Scientist: An exposed leucine sits in a helix of this Caldisphaera chorismate mutase, surrounded by charged side chains. How does our minibinder meet it?
The target is MENSLEEIEKLRENIDEIDFQIIDLLNKRISICKEIGKVKFSKKIKVIDLKREKEVLDKAGNYRKIFENIIELCRKEQTDNMEKV
The starting binder is NSDYYEEMEEVLEDFENAESYDEYFDVAEELEDLAEEVMEEGSEESREELKELIEELTESFEERAEEDPSADAEIILFLFRTIRSFWRSFLASQ

In silico complex, binder last:
């Protein structure tokens, strides 16, 4: 019983480490999204790219809903930052 | 009739006639292209009329995706919701 709780606690530590890596990758992805937004603004390219969004979601497999949220966050960051500048 | 009445009517007709998810994707692209035109050159009246069309098509497809769920339906629904979110944000900023 006691060793089972310790085993779960160790597994959660491994999950925490993986979660930090996921967050780091998300931050990197958002940073790239912001750079793309700057290029779109400077070259007067439209913000929405439905073909690109569909391509990303087509590849996402079981993680489609997660990628929907990631895409929405990126678009919000592109729009908010451009309007403030 | 607004400046974009015929274009909006064509999008609605294509939506009503669509029989595949590829055709619904084409409608979403038509709607986004029209939105770009109305954003750049449209009157305030045309912008409100397009809002109504976007909301109507998105709600209609939400019902279809509920009745016949699939990954393709959910992807198309996300695309219509993307256009809706963009247009709502654009109008709020005016």
């Amino acid at each position: 019983m006691e060793n089972s709780l310790e085993e779960i606690e160790k597994l959660r530590e491994n999950i925490d480490e993986i979660d930090f890596q996921i967050i780091d990758l998300l931050n990197k992805r958002i940073s790239i999204c912001k750079e793309i937004g700057k290029v779109k603004f400077s070259k007067k390219i439209k913000v929405i790219d439905l073909k690109r969004e569909k391509e990303v979601l087509d590849k996402a497999g079981n993680y489609r809903k997660i990628f929907e949220n990631i895409i929405e966050l990126c678009r919000k960051e592109q729009t908010d930052n451009m309007e403030k500048v | 009739n607004s400046d974009y009445y015929e274009e909006m009517e064509e999008v609605l007709e294509d939506f009503e006639n669509a029989e595949s998810y590829d055709e619904y994707f084409d409608v979403a692209e038509e709607l986004e292209d029209l939105a770009e035109e109305v954003m750049e050159e449209g009157s305030e009246e045309s912008r409100e009329e397009l809002k109504e069309l976007i909301e109507e098509l998105t709600e209609s497809f939400e019902e279809r995706a509920e009745e016949d769920p699939s990954a393709d339906a959910e992807i198309i629904l996300f695309l219509f919701r993307t256009i809706r979110s963009f247009w709502r944000s654009f109008l709020a900023s005016q």

Colleague: That is target Leu50, and the binder covers it with Phe25 and Glu32 from its second helix and Leu79 and Ile83 from its fourth. Every structure and binding effect we discuss is inferred by computation, not observed.

Scientist: With the starting design as the incumbent, what does E74M/F86R do to engagement?

Colleague: Probably little, so the incumbent stays. Binder Met74 still touches target Arg64 but gives up the glutamate's salt bridge to Lys65. Binder Arg86 lies against target Ile48 as the phenylalanine does, perhaps using its hydrocarbon stem. Neither that bridge nor that ring looks essential.

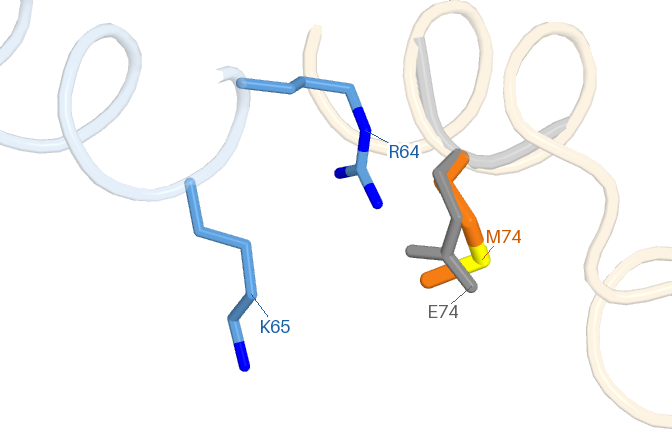
E74M beside target Arg64 and Lys65, with the old side chain gray, the new one orange and target residues blue. Each close-up shows one of several predicted models, with close polar atoms joined by dashes; the description keeps to bonds found in a majority of the models.

Scientist: Is L79I/T82S an improvement or a regression?

Colleague: Neither; it is predicted to be on par and is not adopted. Binder Ile79 preserves the hydrophobic contact with target Leu50. Binder Ser82 loses threonine's packing and its hydrogen bond to target Glu53, but still hydrogen-bonds to target Arg75.

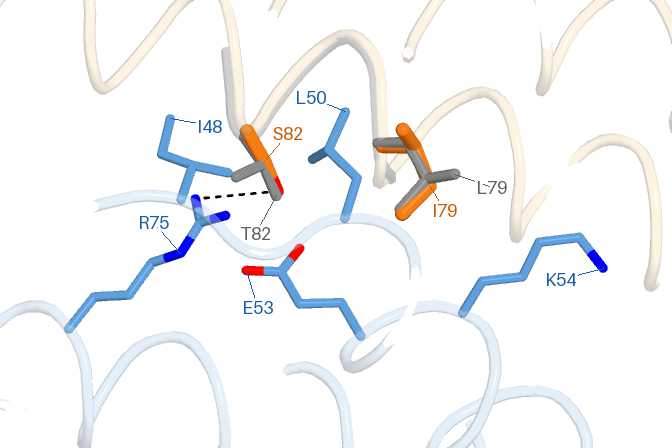
T82S and L79I with target Ile48, Leu50, Glu53 and Arg75.

Scientist: Would F25L/F78D be worth keeping?

Colleague: No, predicted binding declines sharply, with no reliable placement on the target. In the incumbent, binder Phe25 covers target Leu50, Lys51 and Lys54, while Phe78 rests on target Leu57, Ile71, Glu68 and Glu72. Aspartate would put negative charge among those hydrophobic and acidic groups, a plausible cause, though the smaller Leu25 may contribute.

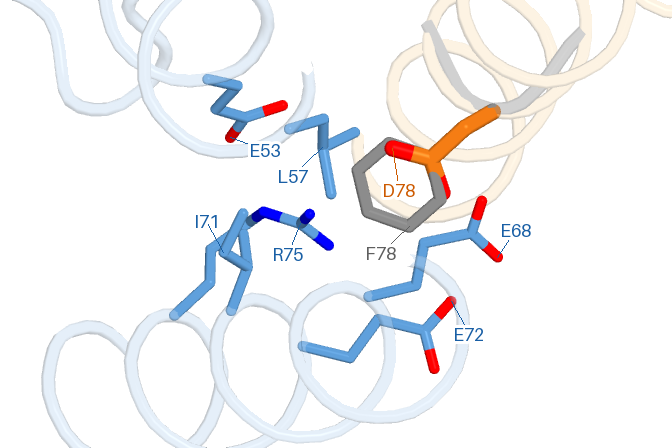
F78D laid onto the earlier design's pose, near target Leu57, Glu68, Ile71 and Glu72.

Scientist: Would E36Q/L79Y compromise the hold?

Colleague: Yes, probably severely, and the pose becomes uncertain. Glutamine removes the charge of binder Glu36, which touches target Lys46. Tyrosine puts a large ring where binder Leu79 meets target Leu50, so I suspect crowding.

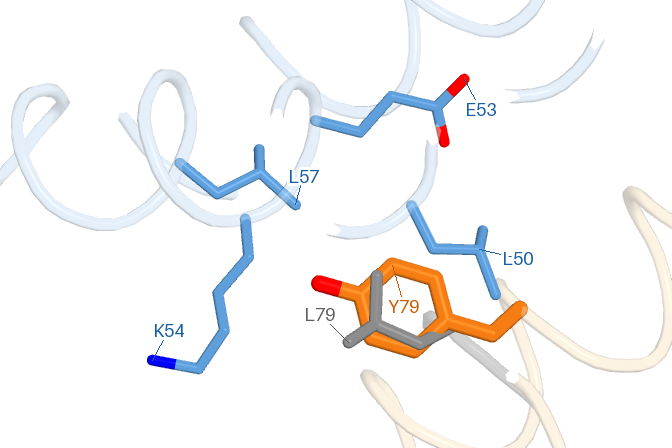
L79Y among target Leu50, Glu53, Lys54 and Leu57.

Scientist: Is binding lost with E29M/I75Y?

Colleague: Yes, a large decline is predicted, without a dependable pose. Binder Glu29 only grazes target Leu50 and Lys51, whereas binder Ile75 nestles against target Leu57, Asp58 and Arg64. Tyrosine may be too bulky there, but the pair doesn't isolate it.

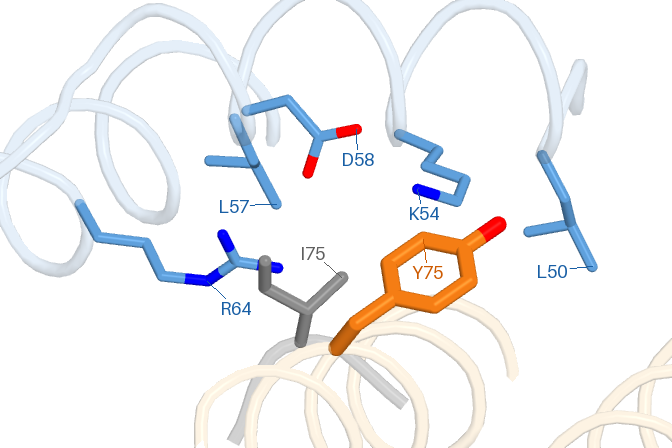
I75Y near target Leu57, Asp58 and Arg64.

Scientist: Does E36D/L79F weaken the interaction?

Colleague: Yes, greatly in the prediction, and no convincing complex forms. This time binder position 36 keeps its charge near target Lys46, on a shorter side chain, and position 79 has a ring without a hydroxyl. That strengthens my suspicion that rings fit poorly against target Leu50 from this position, though both candidates also change Glu36.

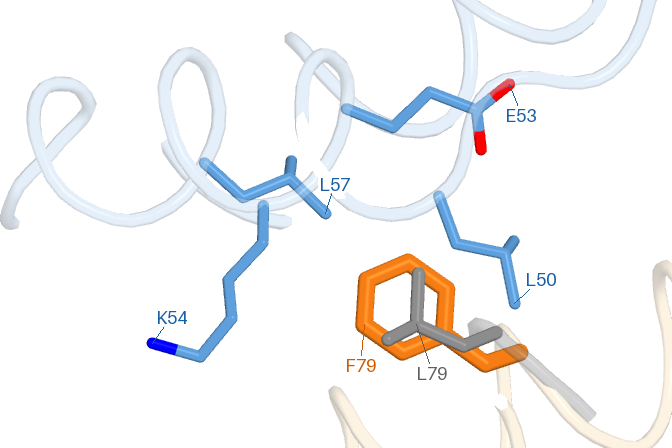
L79F among target Leu50, Glu53, Lys54 and Leu57.

Scientist: What do you expect from E29D/E32Q/A71Q/L79H?

Colleague: Probably much weaker engagement, with no trustworthy pose. Binder Glu29 and Ala71 are peripheral, the latter just brushing target Arg64. However, Gln32 cannot make the glutamate's salt bridge to target Lys46, and His79 brings a polar ring to target Leu50. The blame could be shared.

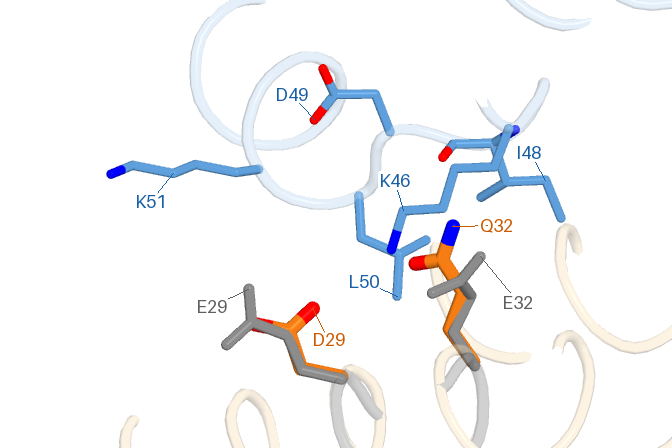
E32Q and E29D laid onto the earlier design's pose, near target Lys46, Ile48, Leu50 and Lys51.

Scientist: Is F25Q/E74N a step forward or back?

Colleague: A predicted regression, and its placement is uncertain. Binder Asn74 cannot form a salt bridge with target Lys65, but the methionine candidate tolerates that loss. I therefore lean toward Gln25 as the cause, since it replaces a broad nonpolar face over target Leu50 and the stems of Lys51 and Lys54.

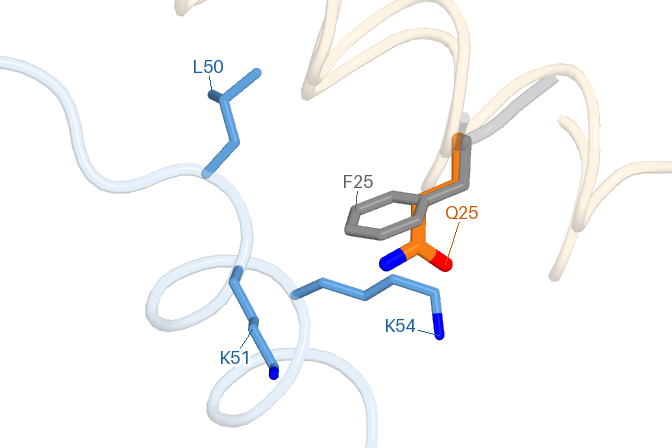
F25Q beside target Leu50, Lys51 and Lys54.

Scientist: If we adopted E32Y/F86Y, would it earn its place?

Colleague: Yes, predicted binding improves greatly, and it becomes the incumbent. Binder Tyr32 gives up the salt bridge to target Lys46 and the Leu50 contact, but lies along Lys46 and Ile48 and hydrogen-bonds to the Ile48 backbone. Binder Tyr86 keeps its contact with Ile48, while Thr82 loses its hydrogen bond to target Arg75. Tyrosine may suit this target loop because it offers both a flat surface and a partner for exposed backbone. The credit belongs to the pair.

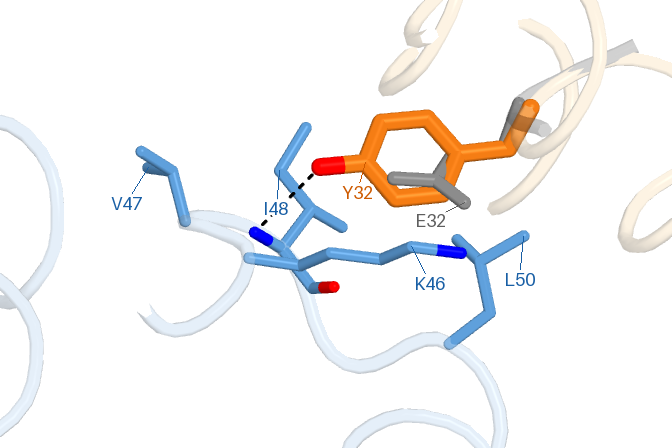
E32Y with target Lys46, Val47, Ile48 and Leu50.

Scientist: Would E29I/E74K/F78L/Y86H loosen the grip?

Colleague: Yes, likely, and the binder is modelled in a different pose. Its Leu78 meets target Leu50 instead of the patch around Leu57 and Ile71. Its Lys74 pairs with target Glu72 instead of Lys65, His86 moves from target Ile48 to Lys43, and Ile29 touches target Lys51. Reversing a charge beside target Arg64 and Lys65 while removing the ring at 78 may destabilize the original arrangement.

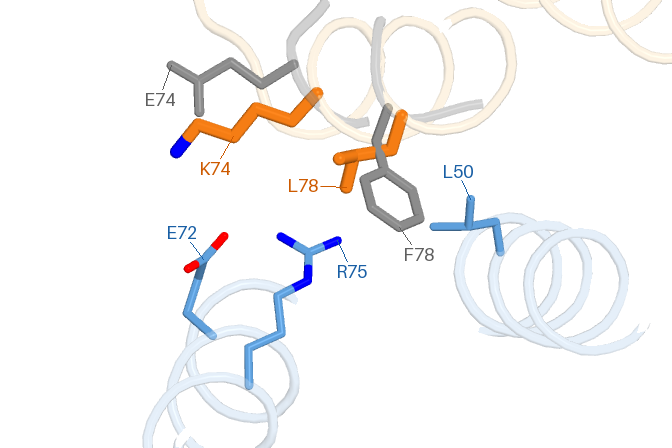
F78L and E74K, with the old binder laid onto the new pose, near target Leu50, Glu72 and Arg75.

Scientist: Does T82Q/S89E cost us binding?

Colleague: No, a gain is predicted, making this the incumbent. Binder Gln82 trades threonine's contact with target Ile48 for a hydrogen bond to Glu53. Binder Glu89 forms a salt bridge with target Arg75, where serine has no lasting contact. Binder Ser85 also hydrogen-bonds to that arginine, although Phe78 loses touch with target Glu72. The longer side chains seem to reach polar partners more easily.

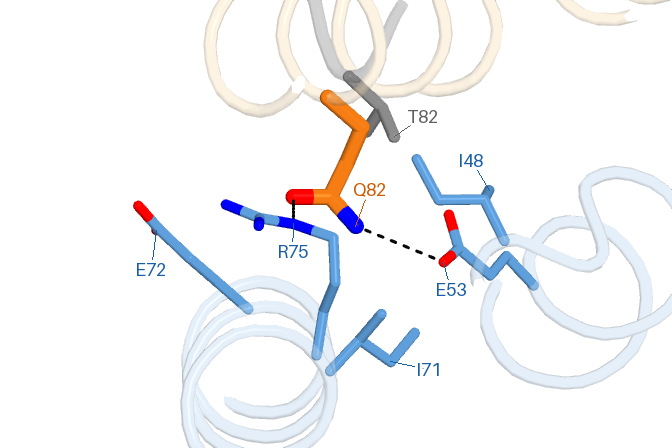
T82Q near target Ile48, Glu53 and Arg75.

Scientist: Is the interaction weakened by Y32T/F78Y/I83M/Y86E?

Colleague: Yes, the prediction is far poorer, with no settled pose. Both binder tyrosines leave the target loop, and threonine is probably too short to reproduce Tyr32's backbone hydrogen bonds to target Val47 and Ile48. Tyr78 also adds a hydroxyl near target Leu57 and Ile71, and flexible Met83 replaces the isoleucine on target Leu50. Any of these could hurt.

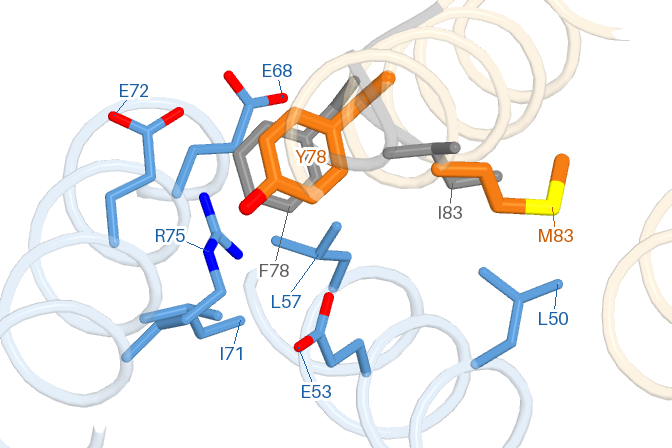
F78Y and I83M with target Leu50, Leu57, Glu68 and Ile71.

Scientist: How would E6G/E45G/S85D/W87Y affect engagement?

Colleague: Probably stronger engagement, so it takes over as the incumbent. Binder positions 6, 45 and 87 make no consistent target contact before or after, and Asp85 only skims target Arg75, losing serine's hydrogen bond. Elsewhere, binder Phe78 regains target Glu72 and Gln82 settles against target Glu53. The substituted residues' own contacts don't explain the gain.

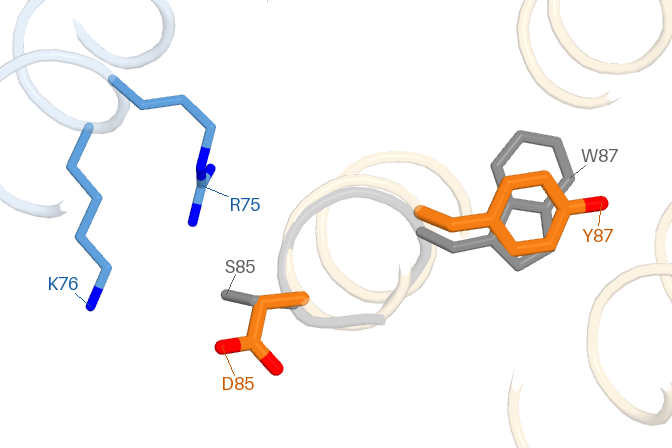
S85D and W87Y near target Arg75 and Lys76.

Scientist: Is E36D/F78D better or worse than the incumbent?

Colleague: A large predicted regression, lacking a credible pose. Shortening binder Glu36 could disturb its contact with target Lys46. More suggestively, Asp78 again replaces the ring on target Leu57 and Ile71 with a charge near Glu68 and Glu72. It fares badly with different partners, which implicates it without isolating it.

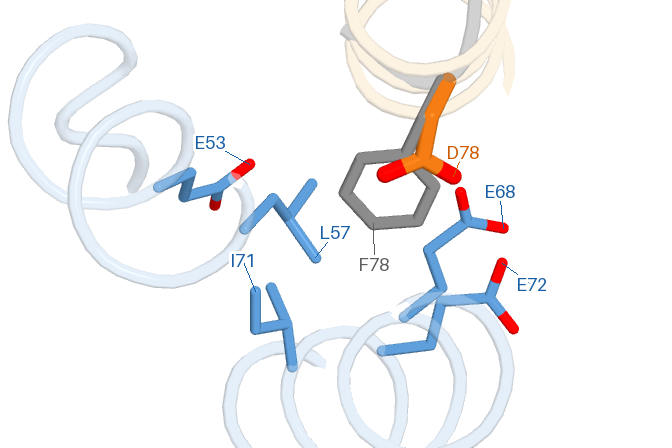
F78D laid onto the earlier design's pose, beside target Leu57, Glu68, Ile71 and Glu72.

Scientist: Is F25D/Y32E worth adopting?

Colleague: No, modelled binding falls steeply. Binder Glu32 recovers its salt bridge to target Lys46 and its Leu50 contact, but loses tyrosine's backbone hydrogen bonds. Asp25 keeps only target Lys54, leaving Leu50 and Lys51, and binder Ile75 slips off target Lys54 and Asp58. Even beside lysines, acids appear to be poor replacements for this pair of rings.

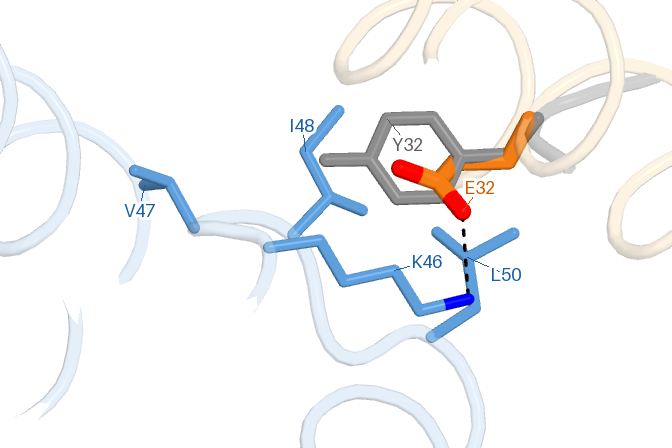
Y32E with target Lys46, Val47, Ile48 and Leu50.

Scientist: Would D33E/I75L/Q82K/E89D put the hold at risk?

Colleague: Yes, it is expected to be much weaker. Binder Glu33 and Asp89 keep the salt bridges to target Lys46 and Arg75, respectively. Lys82 forms new ones with target Glu53 and Glu72, but brings positive charge close to Arg75, to which glutamine hydrogen-bonds. Binder Leu75 loses target Asp58, and binder Ile83 and Glu74 lose their packing against target Leu50 and Arg64. Repulsion and looser packing may outweigh the added bridges.

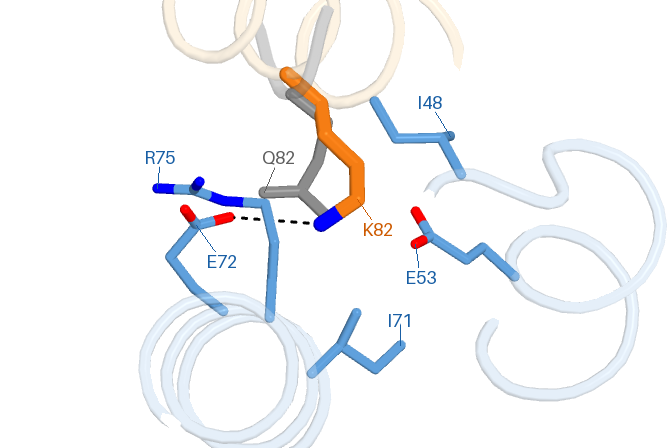
Q82K among target Ile48, Glu53, Glu72 and Arg75.

Scientist: Which design comes out best overall?

Colleague: The one carrying E32Y/F86Y, T82Q/S89E and E6G/E45G/S85D/W87Y. It is predicted to bind far better than the start, with a confidently modelled interface, although binder Asp72 sits close to the like-charged target Asp58.
Its sequence is NSDYYGEMEEVLEDFENAESYDEYFDVAEELYDLAEEVMEEGSEGSREELKELIEELTESFEERAEEDPSADAEIILFLFRQIRDYYREFLASQ

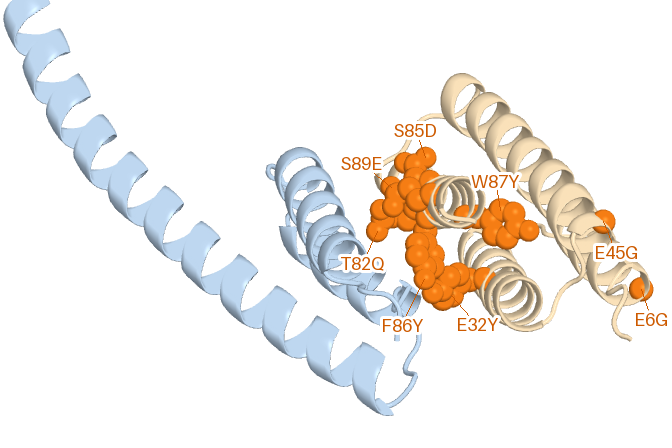
The final complex, with the target pale blue, the binder pale orange and side chains that differ from the start shown as orange spheres.

Scientist: So what does this target want from a binder?

Colleague: The predictions favor a close-fitting hydrophobic center. That means binder Phe25, Ile83 and leucine or isoleucine at 79 around target Leu50, with binder Ile75 and Phe78 on target Leu57. At the target's Lys46 to Ile48 loop, they favor tyrosines at binder positions 32 and 86, the first hydrogen-bonding to backbone.

Around that center, they favor neutral Gln82 between target Glu53 and Arg75, and acids at binder positions 33 and 89 facing target Lys46 and Arg75. The salt bridge from binder position 74 seems dispensable.

They disfavor rings at binder positions 75 and 79, acids at 25 and 78, and lysine at 82, with the caution that each appears only alongside other substitutions. Extra salt bridges seem a poor trade for lost packing and backbone hydrogen bonds.